The binder covers a surface that runs from a helix across neighbouring beta strands of an HMA domain-containing protein from Blepharisma stoltei. The helix presents polar and charged side chains, while the strands mix polar groups with small hydrophobic ones.

Target sequence: MEPGVKEIRIHAQMSCEGCSNSITRILNKVEGVRSVQCSVPNQTVVVVADQAVQPNLLIEKLSTWASASGKQISLIA

Starting antibody Fv: VH: EVQLLESGGGLVQPGGSLRLSCAASGFTFLVLEKMWVRQAPGKGLEWVSGIYILIDLTVYADSVKGRFTISRDNSKNTLYLQMNSLRAEDTAVYYCAYEALSPPPGRQGSIWGQGTMVTVSS VL: DIQMTQSPSTLSASVGDRVTITCRASQSVDRLLAWYQQKPGKAPKLLIYKASNLVSGVPSRFSGSGSGTEFTLTISSLQPDDFATYYCQQQLPKYTFGQGTKVEIK

Predicted structure:
Amino acid sequence: MEPGVKEIRIHAQMSCEGCSNSITRILNKVEGVRSVQCSVPNQTVVVVADQAVQPNLLIEKLSTWASASGKQISLIA
Amino acid sequence: EVQLLESGGGLVQPGGSLRLSCAASGFTFLVLEKMWVRQAPGKGLEWVSGIYILIDLTVYADSVKGRFTISRDNSKNTLYLQMNSLRAEDTAVYYCAYEALSPPPGRQGSIWGQGTMVTVSS
Amino acid sequence: DIQMTQSPSTLSASVGDRVTITCRASQSVDRLLAWYQQKPGKAPKLLIYKASNLVSGVPSRFSGSGSGTEFTLTISSLQPDDFATYYCQQQLPKYTFGQGTKVEIK
């Protein structure tokens, strides 16, 4: 991993590109997030972010979307 | 510095196949995407296929889906494009390109090869 | 898929002119938009990423703005090296390019 950034992996239920686009838009607005890649087939979101970004902040930012869409989200260790 | 070198282009008849290779060399920052982009003579850029590296997901433009396969061999730092059932409209210069983060973090960079010509004609 | 439409297709300008190129997306891409420059016989060169971030080494006369569906590339004072074709590219799934804007000498 490049110096100054870290990789954060999230399990997120996603049924279509609409889900993945919403997650991408939400997380790209978080200060320090540098890249967001979503896989609908693997139900996985990978975020590259500055070291200061807390993984639980990302879960918090997705919580409104997750509740509204009825989807489960959680950090992957 | 990272360099990309395409190979495998040439003249092929309609219905034929070609495999393009893109060899990467030099220092590589965090690579986010590897892709093929083509440009027909006198025309604009057309994204053909890509691999989203962090999630290992391959994606294709509708115009090539089912005929082209993108793949990679990480041990050789090489990206491939297998092109089957070629048509005249596939005639183009094919570029490989990487999107990557550059130091310092948060800066995006793009690395392109010089392209390889594919001509599909009778 | 997200369609990208550029305007104008061709633009004639003189050295020193302010040049503005517009790119419109068929649905929101937020700020995930890049601008490329291409000269004949050469590979494209990335100028701007995430709508407004200038790539290191690109002259400060280039700037980008916009979010959502409407984006603009501006060259504040056109230089001889800037006569080229410019493409926007959206960077949600299945990257797509606009059809290009050729900037020609008047």

All structures and outcomes here are computed, with binding judged from modelled interfaces rather than measured. Antibody residues are marked HC (heavy chain) or LC (light chain), and unmarked residues belong to the target. Numbering is sequential along each chain. Each round alters the baseline, the best design so far, and is compared with it.

## Round 1: CDR-H1

What does HC Phe29Glu do?

Prediction: It gives a poorer predicted binder and is not kept. The phenylalanine rests against Glu2 in a target loop, whereas the glutamate hardly reaches it. Placing one negative charge near another is a plausible cause.

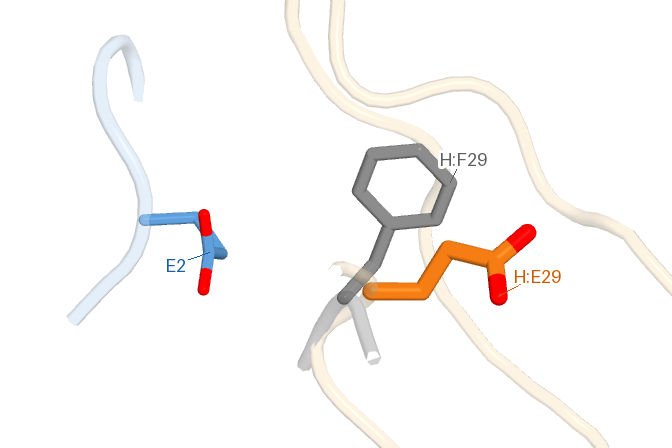
HC Phe29Glu beside Glu2, with the old side chain gray, the new one orange and the target's residues blue. Here and below, any dashes link polar atoms that lie close in one sampled model; some don't hold up in repeat predictions, and the text doesn't count them.

## Round 2: CDR-H3 and CDR-L3

How does HC Gly109Ser + LC Pro93Asn fare?

Prediction: The pair is expected to make a stronger binder and becomes the baseline. LC Pro93 only grazes Glu17 and Asn21 on the helix, but the asparagine's amide hydrogen-bonds to Glu17. HC position 109 has no lasting target contact before or after.

Elsewhere, HC Ile53 gains a backbone hydrogen bond to Gln37, HC Leu54 reaches Val48, and LC Asp30 forms a salt bridge with Lys29. This round cannot divide the credit between the substitutions.

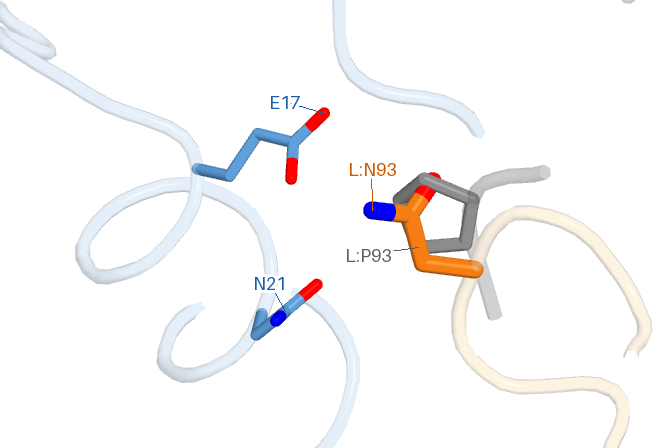
LC Pro93Asn with Glu17 and Asn21.

## Round 3: CDR-H1 and CDR-L3

What follows from HC Leu30Asn + LC Leu92Tyr?

Prediction: The combination is predicted to be severely damaging, and the baseline stands. HC Leu30 normally lies against Val48, and LC Leu92 against Asn21, Thr24 and Arg25. The variant cannot be placed reliably, so its contacts are unknown. A polar amide may suit the valine poorly, or the ring may crowd the helix.

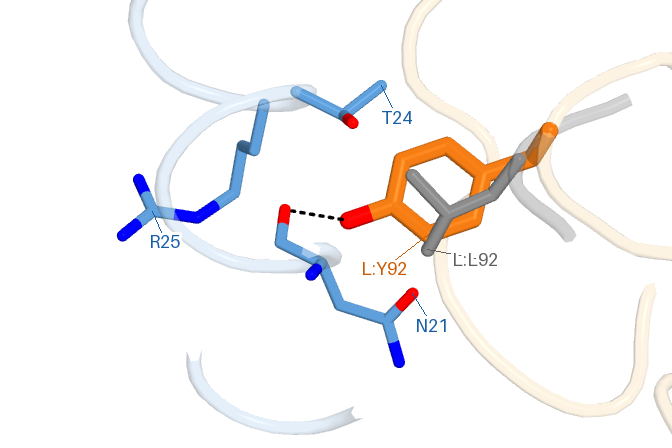
LC Leu92Tyr with Asn21, Thr24 and Arg25.

## Round 4: CDR-L1

What about LC Ser28Ala + LC Leu32Phe?

Prediction: This design is far inferior by the score and is dropped. LC position 28 loses its backbone hydrogen bond to Arg25. LC Leu32 touches the target's Asn28, but the phenylalanine meets Asn21, Thr24 and Arg25, and the antibody sits differently. The larger ring may drive that shift, though neither substitution is tested alone.

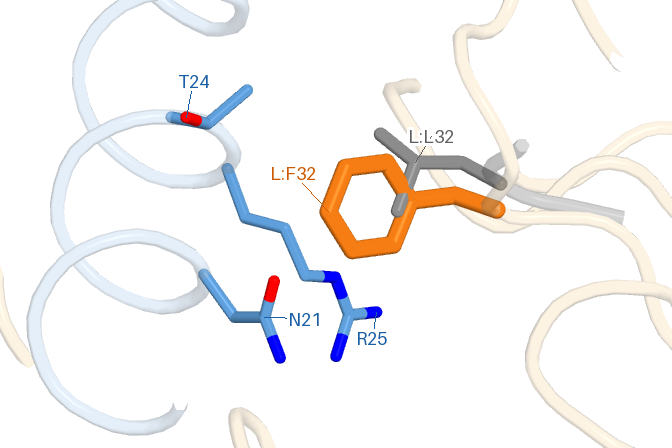
LC Leu32Phe with Asn21, Thr24 and Arg25, the old binder laid onto the new pose.

## Round 5: CDR-H2 and CDR-H3

How does HC Ile55Leu + HC Gly106Arg compare?

Prediction: A much weaker binder is expected, so neither is kept. The leucine retains the isoleucine's contacts with Gln37, Cys38, Ser39 and Val46 and adds Thr44. The glycine skims Arg34, while the arginine finds no steady partner.

HC Ile53 and HC Leu54 lose their backbone hydrogen bonds to Gln37. New bonds, from HC Glu33 to Gln37 and HC Leu54 to Arg9, apparently do not compensate.

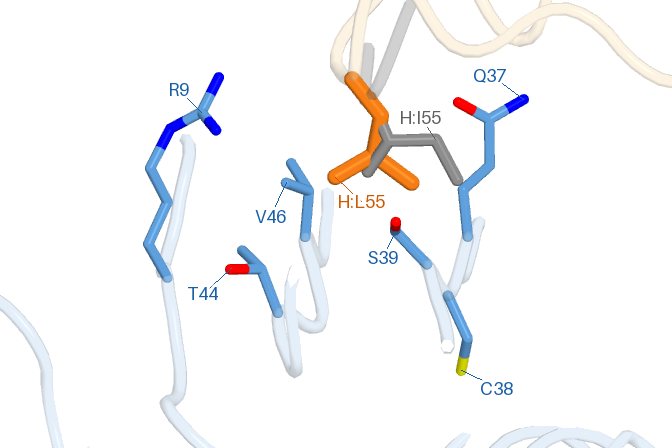
HC Ile55Leu with Arg9, Gln37, Cys38, Ser39, Thr44 and Val46.

## Round 6: CDR-H2

What is the effect of HC Leu57Tyr?

Prediction: The variant is a poorer predicted binder and is set aside. The leucine only brushes Cys38, Ser39 and Pro41, while the ring settles on Ser39 and Pro41. However, HC Leu32 loses Ser35 and its bond to Gln37, and HC Leu30 trades Val48 for Met1. Despite new hydrogen bonds to Arg9 and Val33, accommodating the ring seems to unseat CDR-H1.

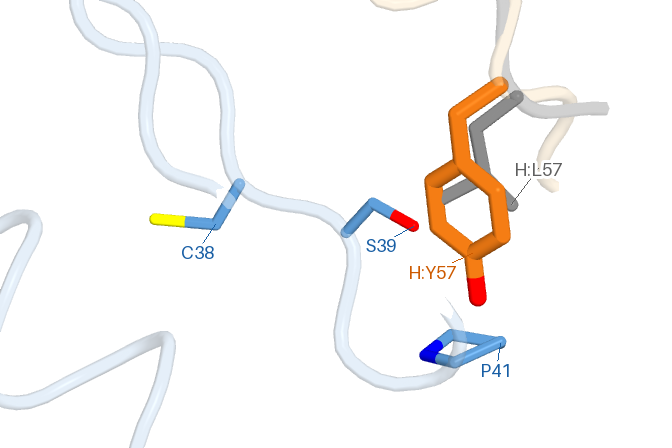
HC Leu57Tyr with Cys38, Ser39 and Pro41.

## Round 7: CDR-H1 and CDR-H2

What happens with HC Leu32His + HC Ile55His?

Prediction: By the score it is greatly inferior, leaving the baseline in place. HC Leu32 contacts Ser35 and bonds to Gln37 through its backbone, while HC Ile55 covers Gln37 to Ser39 and Val46. No dependable pose emerges with the histidines. Their polar rings may fit poorly where aliphatic side chains lie against the strands, but either could be responsible.

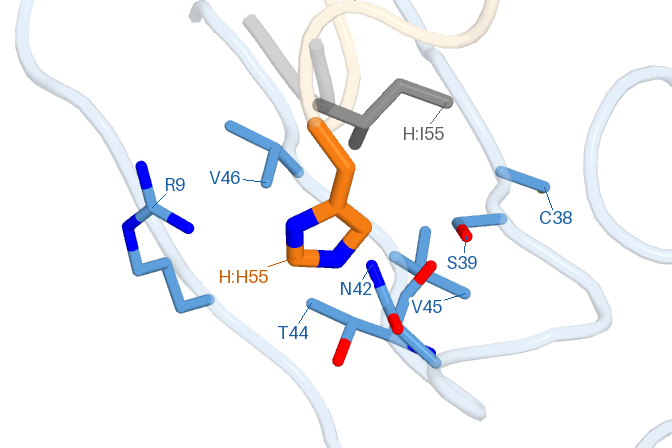
HC Ile55His laid onto the earlier pose, with target residues including Cys38, Ser39 and Val46.

## Round 8: CDR-H2

Where does HC Tyr52Ile + HC Leu54Tyr lead?

Prediction: It yields a far poorer predicted binder and is discarded. Both original residues press on Gln37, and HC Leu54 also bonds to it and covers Val46 and Val48. The variant's placement is too uncertain to assign contacts. Removing one ring and adding another may spoil the fit around Gln37.

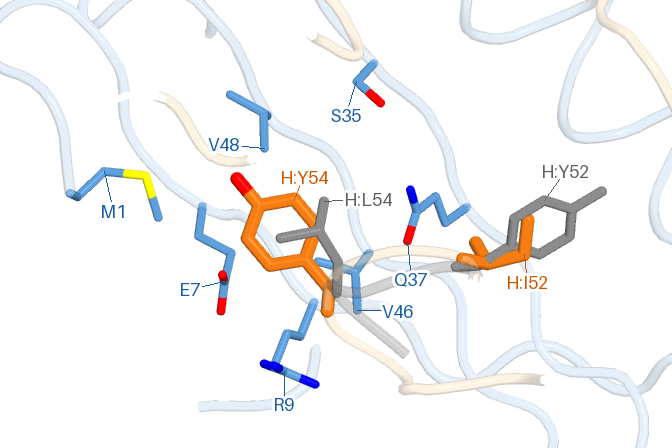
HC Tyr52Ile + HC Leu54Tyr laid onto the earlier pose, with target residues including Gln37, Val46 and Val48.

## Round 9: CDR-H2

How does the design respond to HC Ile53Tyr?

Prediction: The substitution is predicted to be highly damaging, so isoleucine stays. Its backbone hydrogen bond to Gln37 dwindles to a faint touch, and CDR-H1 loses its hold on Ser35, Gln37 and Val48. New contacts, including a salt bridge from HC Arg107 to Glu2, suggest that the bulky ring rearranges the interface.

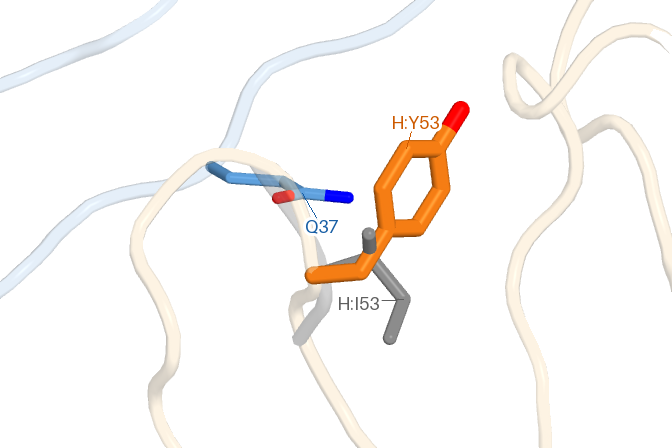
HC Ile53Tyr with Gln37.

## Round 10: CDR-L3

What does LC Asn93Ala change?

Prediction: The result is expected to be a much weaker binder, and asparagine is retained. Alanine's methyl group cannot hydrogen-bond to Glu17 and scarcely meets Asn21. The CDR-H1 contacts with Ser35, Gln37 and Val48 also disappear, although other HC residues gain contacts on the strands. The asparagine may therefore help position the whole antibody.

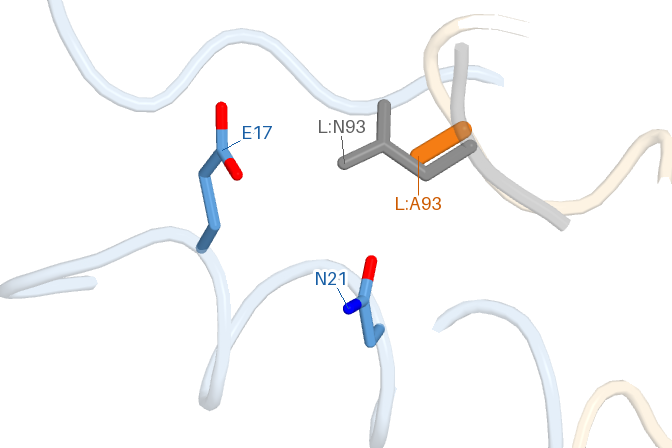
LC Asn93Ala with Glu17 and Asn21.

## Round 11: CDR-H3

How does HC Leu101Ile turn out?

Prediction: It is inferior by the score and goes no further. The leucine makes only glancing contact with Arg34 and Val48, while its beta-branched isomer rests against both. These closer contacts do not explain the decline.

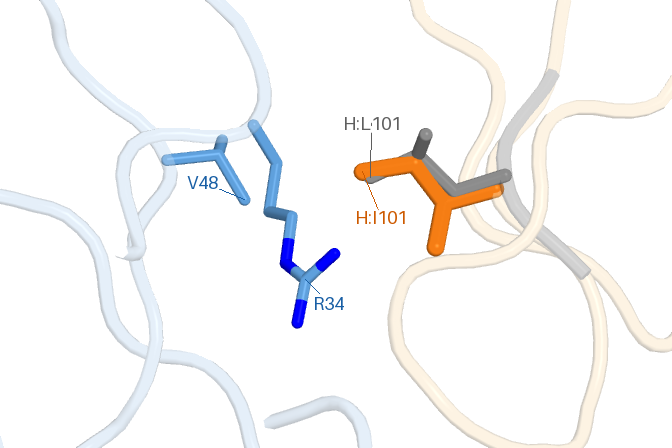
HC Leu101Ile with Arg34 and Val48.

## Round 12: CDR-L3

What comes of LC Leu92Gln?

Prediction: This is a much poorer predicted binder, so leucine remains. The leucine lies against Asn21, Thr24 and Arg25, whereas glutamine gives no trustworthy pose. The two are similar in size, which suggests that this spot needs a hydrophobic group against the carbon-rich parts of those polar residues.

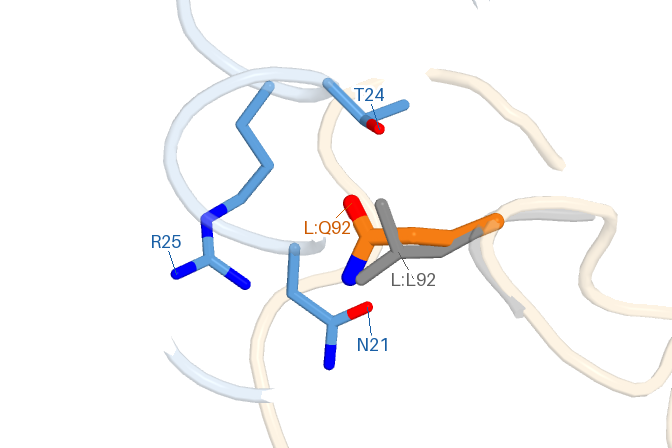
LC Leu92Gln laid onto the earlier pose, with Asn21, Thr24 and Arg25.

## Round 13: CDR-H2

What about HC Leu57Glu?

Prediction: The substitution is predicted to be advantageous and joins the baseline. In place of leucine's marginal contacts with Cys38, Ser39 and Pro41, glutamate lies against Ser39 and hydrogen-bonds to it. HC Ile55 gains a backbone bond to Gln37, HC Leu101 meets Arg34, and LC Lys50 bonds to the Val33 backbone. A flexible hydrogen-bond acceptor seems to suit this polar spot better than leucine or the bulkier tyrosine.

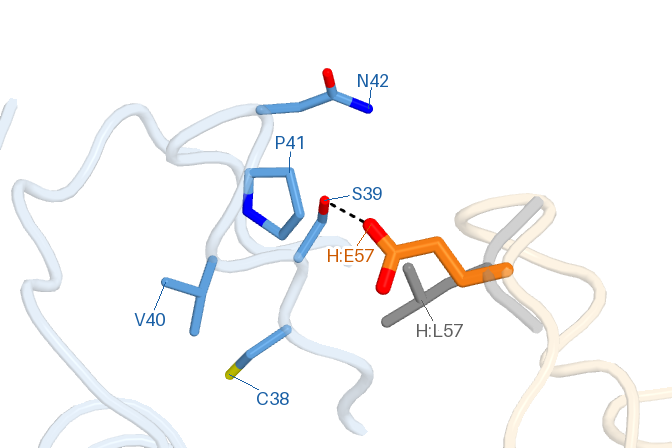
HC Leu57Glu with Cys38, Ser39, Val40, Pro41 and Asn42.

## Round 14: CDR-H3

How does HC Gly106Asp fare?

Prediction: A weaker binder is expected, and glycine is kept. Aspartate leans on Arg34, which glycine only skims, but forms no salt bridge. The contacts offer no clear reason for the loss.

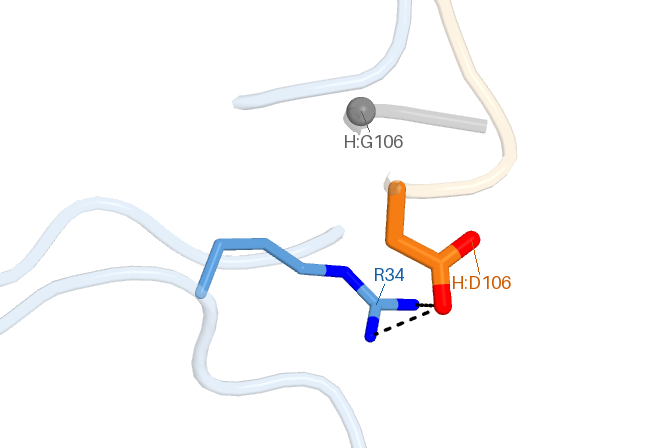
HC Gly106Asp with Arg34.

## Round 15: CDR-H1 and CDR-H3

What does HC Phe29Ser + HC Gly106Arg do?

Prediction: The pair is predicted to be tolerated, about level with the baseline, which stays. HC position 29 hardly touches Glu2 with either side chain. Unlike glycine, the arginine reaches Gly4 and Val5 and forms a salt bridge with Asp50. It also sits near the like-charged Arg34, and LC Lys50 loses its bond to Val33, so gains and losses may cancel.

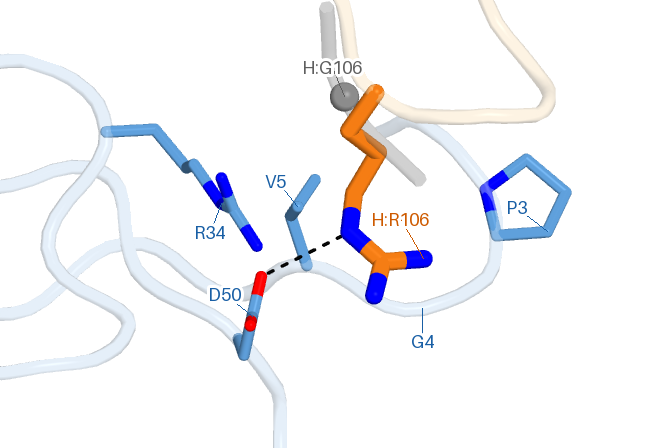
HC Gly106Arg with Pro3, Gly4, Val5, Arg34 and Asp50.

## Round 16: CDR-H2

What is the effect of HC Ile55Val?

Prediction: The variant is comparable by the score and is not adopted. Valine still covers Gln37, Cys38, Ser39 and Val46, but lacks the backbone bond to Gln37. The HC Leu101 contact with Arg34 and the LC Asn93 bond to Glu17 also lapse. Shared beta branching may preserve the fit, though why the losses cost so little is unclear.

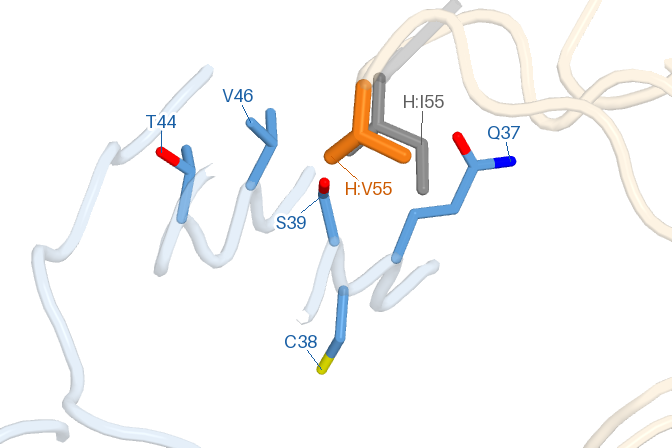
HC Ile55Val with Gln37, Cys38, Ser39, Thr44 and Val46.

## Round 17: CDR-L1

How does LC Ser28Asn compare?

Prediction: It is expected to bind about as strongly, and the baseline is unchanged. Both residues hydrogen-bond to Arg25 through their backbone. The longer asparagine also rests against Arg25, with no evident benefit.

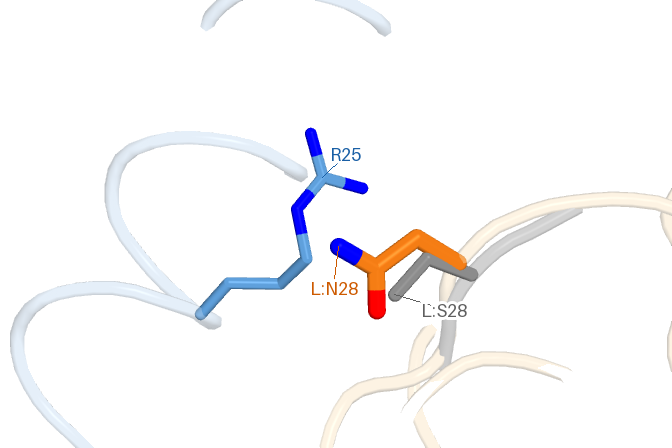
LC Ser28Asn with Arg25.

## The resulting design

Which design is best overall?

The round 13 design, carrying HC Leu57Glu + HC Gly109Ser + LC Pro93Asn, is a far better predicted binder than the start, and its interface is modelled with confidence.

Final sequence: VH: EVQLLESGGGLVQPGGSLRLSCAASGFTFLVLEKMWVRQAPGKGLEWVSGIYILIDETVYADSVKGRFTISRDNSKNTLYLQMNSLRAEDTAVYYCAYEALSPPPGRQSSIWGQGTMVTVSS VL: DIQMTQSPSTLSASVGDRVTITCRASQSVDRLLAWYQQKPGKAPKLLIYKASNLVSGVPSRFSGSGSGTEFTLTISSLQPDDFATYYCQQQLNKYTFGQGTKVEIK

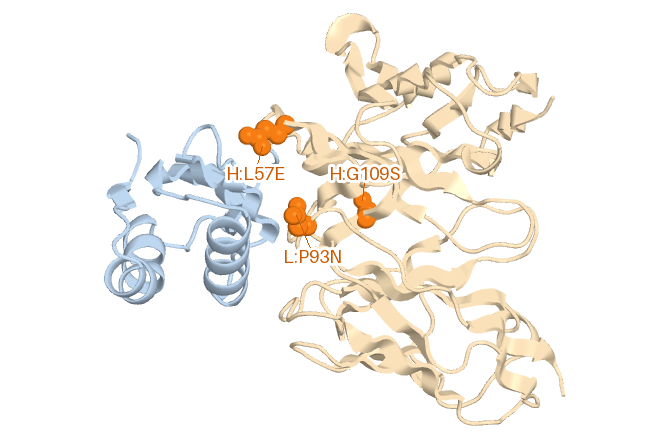
The whole final complex, with the target pale blue, the binder pale orange and side chains that differ from the start as orange spheres.

## The target's preferences

What does this target want from a binder?

On the strands, the predictions favor aliphatic side chains at HC positions 30, 32, 54 and 55, covering Ser35, Gln37 to Ser39, Val46 and Val48. Gln37 is the hub, touching HC Tyr52 and bonding to the backbones of HC Leu32, HC Leu54 and HC Ile55. Valine also serves at HC position 55. Nearby, the favored residues are HC Ile53, HC Glu57 facing Ser39, and HC Leu101 beside Arg34.

On the helix, they favor hydrophobic LC Leu92 next to polar LC Asn93, which can bond to Glu17. Serine or asparagine at LC position 28 keeps the backbone bond to Arg25. LC Asp30 and LC Leu32 cover more of the helix, while LC Lys50 bonds to the backbone of Val33 and Arg34.

The predictions disfavor tyrosine at HC positions 53 and 57, acidic residues at HC positions 29 and 106, glutamine at LC position 92 and alanine at LC position 93. Other new rings also fare badly, though they appear only in paired substitutions. An added contact is no guarantee of improvement, especially when the network around Gln37 gives way.